The target is a Roadblock/LAMTOR2 domain-containing protein from Gammaproteobacteria. The site lies mainly along a helix near its C-terminus, where methionine, leucine and tryptophan side chains form a greasy patch flanked by lysines.

Target sequence: MSAIEIEQQLEQLCNVSEDLLLCMVVSSDGLVIAHHGSVSEPDLFGAYFFELKVVCEKIIAELDCDGVSEIFIRSRNGAVTLFPINGKGYLACLSSARINAGKVQMLAWKYVNKISGLL

Starting minibinder, 93 residues: GLTIEEGVEKLVEYVEEELGDYGERLRQVAEEVIDVLFNVYENPTEEDIEFLAKALANLLDTPDKPFEPPTREEVVEIIKEAIERVLEEHANQ

Predicted starting complex, target first:
């Protein structure tokens, strides 16, 4: 029900730019709720993103910062960005190296808000 | 509505009226903001505009030219007002 609506939002997000290769919504517990784009084992990435989130939250808490606002992983040929969805999960975006992180953030903001209402 | 180039020119003009010259850096960032604002954001809310203003302010805040006076909060408000002016003109054309 909501997963179909969430997947529709992810399809729209990926269609905004050819440089957004995969978009995925993962619950706070690591469950992949929906995704759009080519990926052979989406549940494996859900588990990876959950572990990554846990480590990043521990780091930020030890530094007395107010939570993780985003996680960014840059590779030579692409990037992965995780955006929290108001305590309900994460939006993960795989992008090519051609799109800058600031633009991914601005695009993700609109869809995080839409998806938050569907969770 | 405004073209992307027209939107960029106006956003740069309105920001520079209050904050002074940022050169090519501001134009490059404004291009990204206007593209998203015109082509992705449908009926942007006040929260959307504030988010974009904060994003633009962050991209302008570099070690070479840090904000002092005006404060970061003041910069965000100036940019938010500039975006609102551009949106009003976009809707009226």
């Amino acid at each position: 029900m909501s997963a179909i609506e969430i997947e529709q939002q992810l399809e729209q997000l990926c269609n905004v730019s050819e440089d957004l290769l995969l978009c995925m919504v993962v619950s706070s517990d690591g469950l992949v709720i929906a995704h759009h784009g080519s990926v052979s084992e989406p549940d494996l990435f859900g588990a990876y993103f959950f572990e990554l989130k846990v480590v990043c939250e521990k780091i930020i808490a030890e530094l007395d910062c107010d939570g993780v606002s985003e996680i960014f992983i840059r590779s030579r040929n692409g990037a992965v960005t995780l955006f929290p969805i108001n305590g309900k999960g994460y939006l993960a975006c795989l992008s090519s190296a051609r799109i800058n992180a600031g633009k991914v953030q601005m695009l993700a903001w609109k869809y995080v808000n839409k998806i938050s209402g569907l969770l | 509505g405004l073209t992307i180039e027209e939107g960029v020119e106006k956003l740069v003009e309105y920001v520079e009226e209050e904050l002074g010259d940022y050169g090519e850096r501001l134009r490059q960032v404004a291009e990204e903001v206007i593209d998203v604002l015109f082509n992705v954001y449908e009926n942007p809310t006040e929260e959307d505009i504030e988010f974009l203003a904060k994003a633009l302010a962050n991209l302008l805040d570099t070690p070479d030219k840090p904000f002092e006076p005006p404060t970061r909060e003041e910069v965000v408000e100036i940019i938010k007002e500039a975006i609102e002016r551009v949106l009003e003109e976009h809707a009226n054309q």

The structures and binding outcomes below all come from computer prediction, not from lab measurements. V16 and residues numbered 100 or higher belong to the target, and all others named belong to the binder.

From binder helix 2, V33, V36 and V40 together cover target V16, K103, M106 and L107. D35 forms a salt bridge with K103, and Y41 lies against W109 and K110 while hydrogen bonding to the M106 backbone. Helix 3 contributes D48, F51 and L52. Each mutant is compared with the parent sequence, meaning the best design so far.

## Mutant 1: F51R

F51, on helix 3, rests against target Q105, M106 and W109. Changing it to arginine is predicted to be harmful. The mutant has no reliable placement on the target, but a charged group is probably a poor substitute for a ring beside methionine and tryptophan.

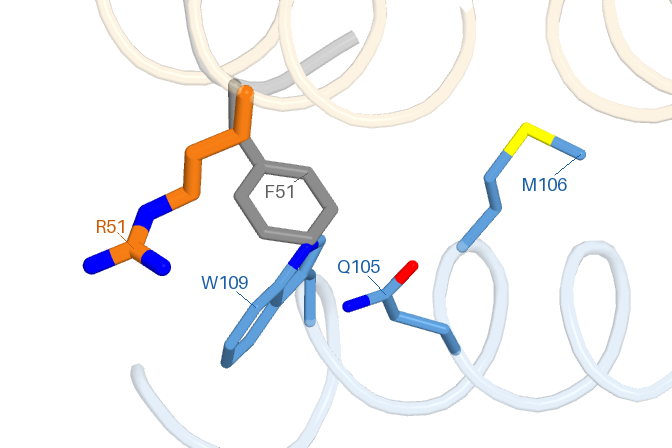
F51R, with the old side chain in gray, the new one in orange, and target Q105, M106 and W109 in blue. The close-ups each come from a single predicted structure, whose polar contacts are dashed; the text counts only contacts that most of the models share.

## Mutant 2: V40D+E77D

V40 on helix 2 contacts target V16 and L107, while E77 on helix 4 has no consistent target partner. The pair underperforms in silico, and its binding mode is uncertain. Burying a carboxylate against two aliphatic residues is the likelier problem, though neither change is tested alone.

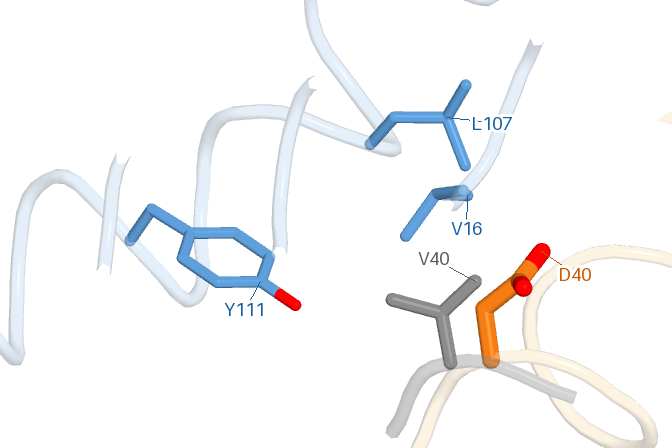
V40D beside target V16, L107 and Y111.

## Mutant 3: F51E

Glutamate now replaces the ring that meets target Q105, M106 and W109. This is predicted to be deleterious, so the parent sequence stays. No dependable contacts emerge, but with both charges faring poorly, lost hydrophobic packing is a plausible shared cause.

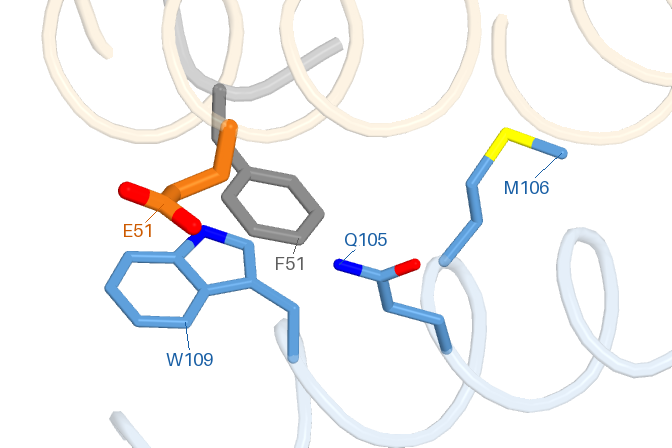
F51E with target Q105, M106 and W109.

## Mutant 4: D48Y+F51E

The same loss of the ring is combined with a change at D48, which hydrogen bonds to target W109 and pairs with K110. The mutant underperforms by a wide margin in silico and cannot be placed reliably. Since F51E alone costs less, D48Y appears to add damage, perhaps by removing those polar links.

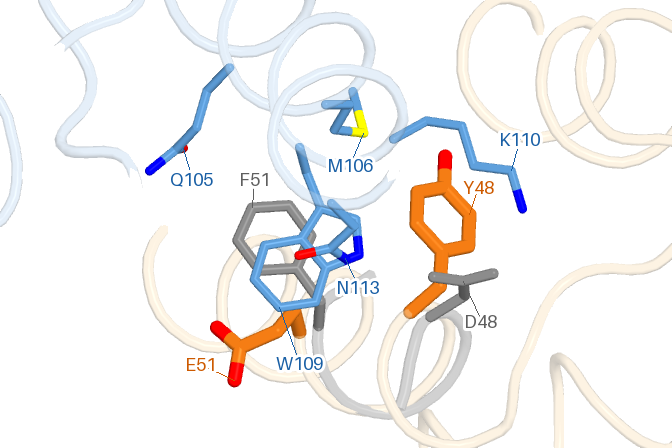
D48Y+F51E laid onto the earlier design's pose, with target Q105, M106, W109, K110 and N113.

## Mutant 5: E32L+E47W

E32 on helix 2 only grazes target N100 and M106, as E47 on helix 3 does W109. Together the changes are predicted to be neutral, and neither is kept. L32 settles against N100 and K103, while W47 still hardly reaches W109. Extra hydrophobic bulk at these edges seems to bring no net gain.

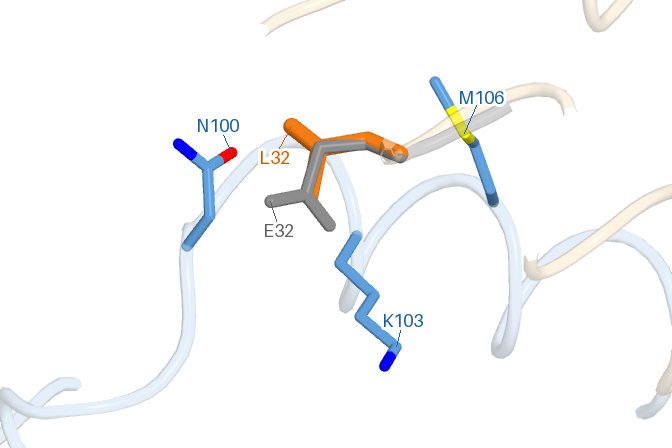
E32L near target N100, K103 and M106.

## Mutant 6: E42H+A55I

Loop residue E42 brushes target K110, and A55 on helix 3 makes only faint contact with M106. The combination is predicted to be beneficial and becomes the parent sequence. H42 has no lasting target contact, whereas I55 fits against G102, Q105 and M106. Filling space beside the glycine may explain the gain, but the two changes are not separated.

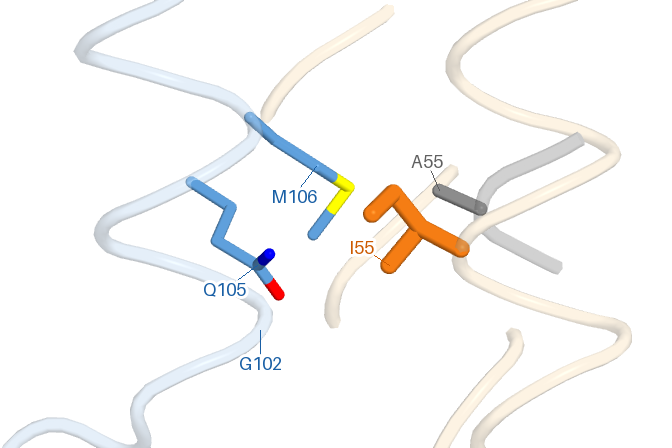
A55I with target G102, Q105 and M106.

## Mutant 7: E47L

E47, which just skims target W109, becomes leucine. The change is predicted to be strongly deleterious and leaves no trustworthy bound structure. The contacts do not explain this, especially as tryptophan was tolerated here alongside E32L.

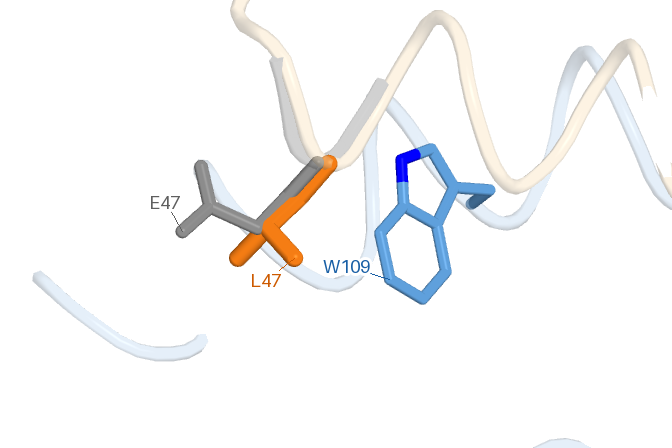
E47L laid onto the earlier design's pose, beside target W109.

## Mutant 8: I55Q

Glutamine replaces the isoleucine lying against target G102, Q105 and M106. This is predicted to be harmless, though I55 stays in the parent sequence. Q55 keeps only the M106 contact, suggesting that the position needs neither a strictly hydrophobic residue nor all of isoleucine's contacts.

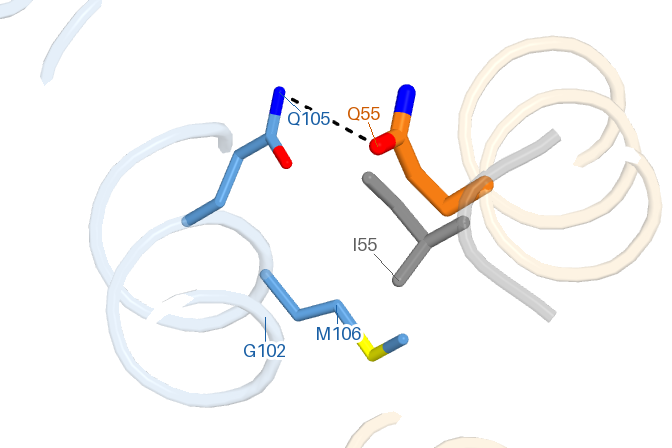
I55Q alongside target G102, Q105 and M106.

## Mutant 9: I55Y

Tyrosine takes the same spot over target G102, Q105 and M106. It performs about like the parent sequence in silico and is not adopted. Y55 touches G102 and M106, while M106 gains contact with binder F51 and loses it with V33. The surrounding packing apparently adjusts to a ring.

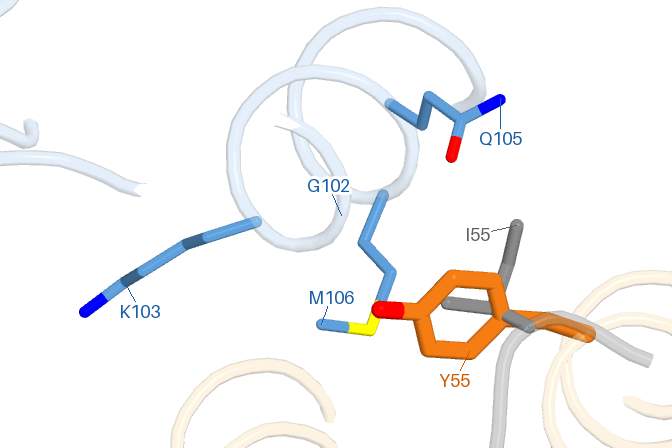
I55Y with target G102, K103, Q105 and M106.

## Mutant 10: L52I

L52 on helix 3 sits against target M106. Its isomer, isoleucine, outperforms it in silico and is carried forward. I52 still meets M106, but the contacts around target K110 shift. V40 now touches that lysine and hydrogen bonds to it through its own backbone, Y41 bonds to the K110 backbone, and the D48 salt bridge disappears. Branching closer to the main chain may let helix 2 seat better.

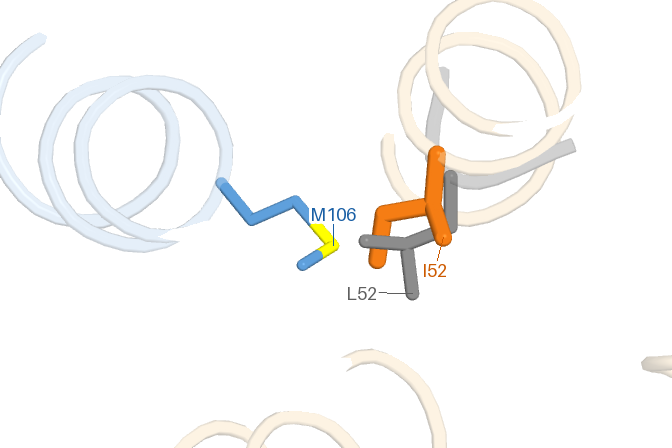
L52I next to target M106.

## Mutant 11: L56A

L56, on helix 3, makes no persistent contact with the target. Trimming it to alanine is predicted to be helpful, and the change joins the parent sequence. A56 does not engage the target either, and V40 loses its packing against K110. The contacts offer no explanation, so the effect may be indirect.

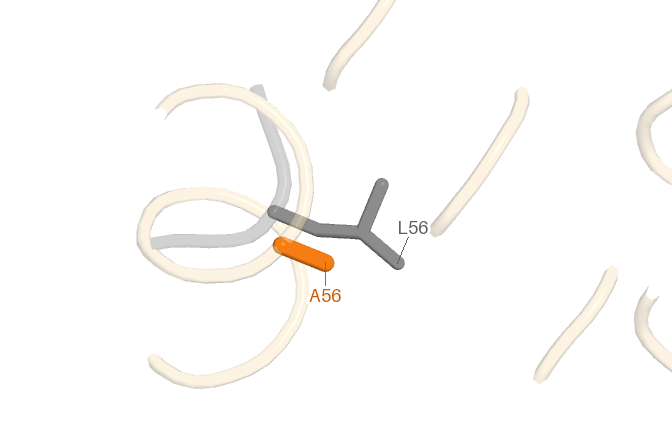
L56A, with no target residue close enough to be drawn.

## Mutant 12: D48S

D48 no longer has its salt bridge but still hydrogen bonds to target W109. Serine here is predicted to be harmful. S48 makes only marginal contact with W109, probably because it is too short to accept a hydrogen bond from the indole NH.

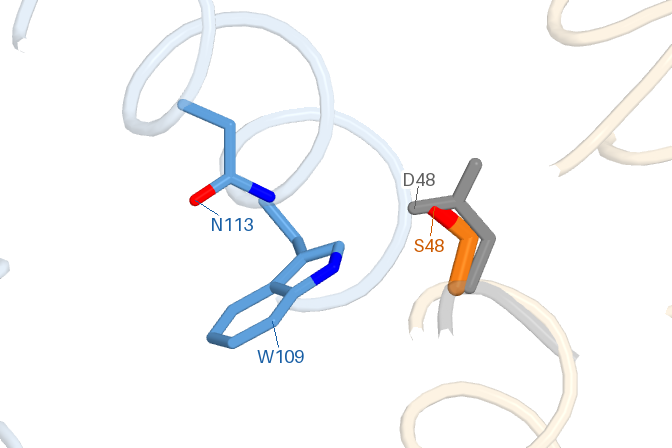
D48S with target W109 and N113.

## Mutant 13: E32T

In the current parent sequence, E32 hydrogen bonds to target N100 and forms a salt bridge with K103. Threonine is predicted to be neutral and is not retained. T32 preserves the N100 bond and leans on K103 and M106, while V40 regains its packing against K110. These contacts may offset the lost charge pair.

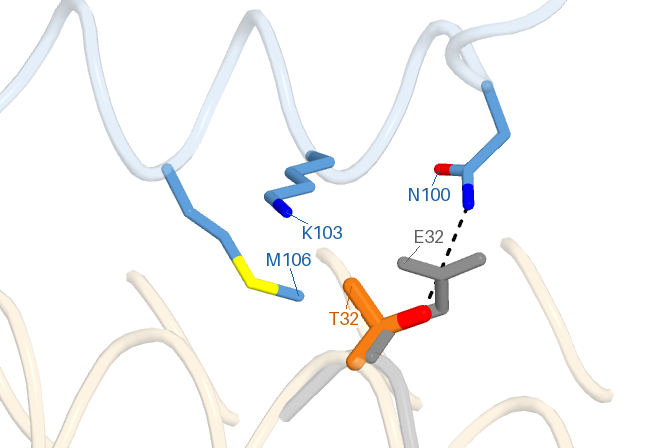
E32T beside target N100, K103 and M106.

## Mutant 14: F51Q

F51, now resting against target Q105 and W109, becomes glutamine. The mutant underperforms in silico. Q51 holds on to W109 but loses Q105, so even an uncharged polar side chain seems unable to replace the ring's broad nonpolar face.

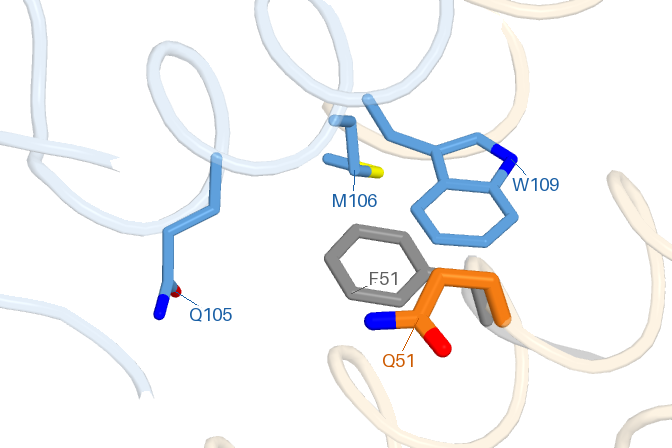
F51Q near target Q105, M106 and W109.

## Mutant 15: D48L+F51L

Leucines replace both D48, the hydrogen bond partner of target W109, and F51, which contacts Q105 and W109. The result is predicted to be very harmful, with no credible docked arrangement. Leucine offers neither a side-chain acceptor nor an aromatic face, so both holds on W109 probably suffer, although their shares are unknown.

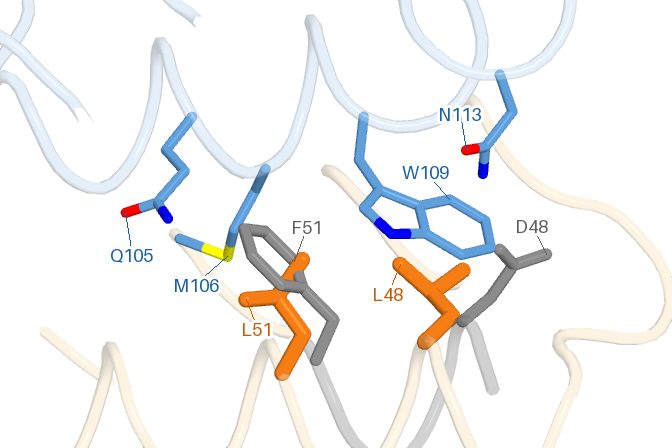
D48L+F51L with target Q105, M106, W109 and N113.

## Mutant 16: I52Y

I52, in contact with target M106, becomes tyrosine. This is predicted to be highly deleterious, and the parent sequence stands. The bound geometry is too uncertain to read, but a large ring with a hydroxyl probably does not fit a space that takes leucine or isoleucine.

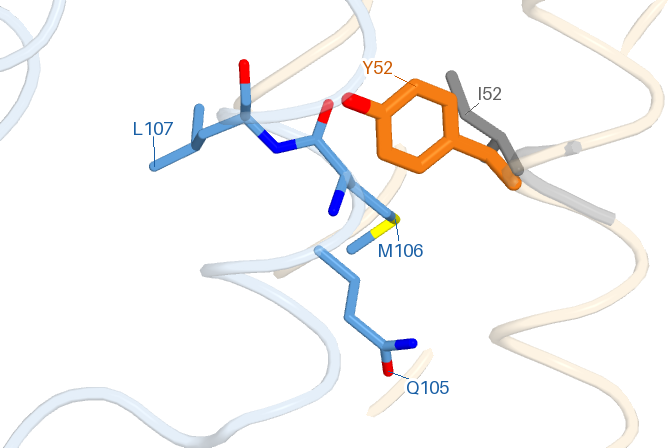
I52Y laid onto the earlier design's pose, with target Q105, M106 and L107.

## What the predictions favor

The best design is mutant 11, which carries E42H+L52I+A55I+L56A and far outperforms the start in silico, with a confidently predicted interface.

Final sequence: GLTIEEGVEKLVEYVEEELGDYGERLRQVAEEVIDVLFNVYHNPTEEDIEFIAKIAANLLDTPDKPFEPPTREEVVEIIKEAIERVLEEHANQ

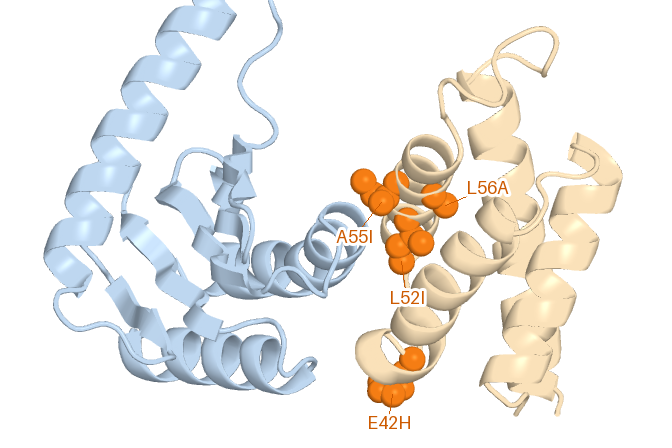
The final complex, with the target in pale blue, the binder in pale orange, and side chains that differ from the start as orange spheres.

The predictions favor a hydrophobic center over target M106, L107 and W109, with polar contacts around it. On helix 2, V36 and V40 cover L107 and its neighbors, Y41 bonds to the backbone of M106 and K110, and E32 and D35 pair with K103. D35, V36 and Y41 are never varied, so their roles rest on modelled contacts alone.

On helix 3, the preferred residues are aspartate at 48 to hydrogen bond with W109, phenylalanine at 51 to lie against it, and isoleucine at 52 against M106. E47 also meets W109 in the final model, and L59 covers G102. Position 55 accepts isoleucine, glutamine or tyrosine, position 32 accepts threonine, and alanine is favored over leucine at 56.

The changes to avoid, by these predictions, are charged or polar residues at 51, tyrosine at 52, loss of the hydrogen bond at 48, leucine at 47 and probably an acid at 40.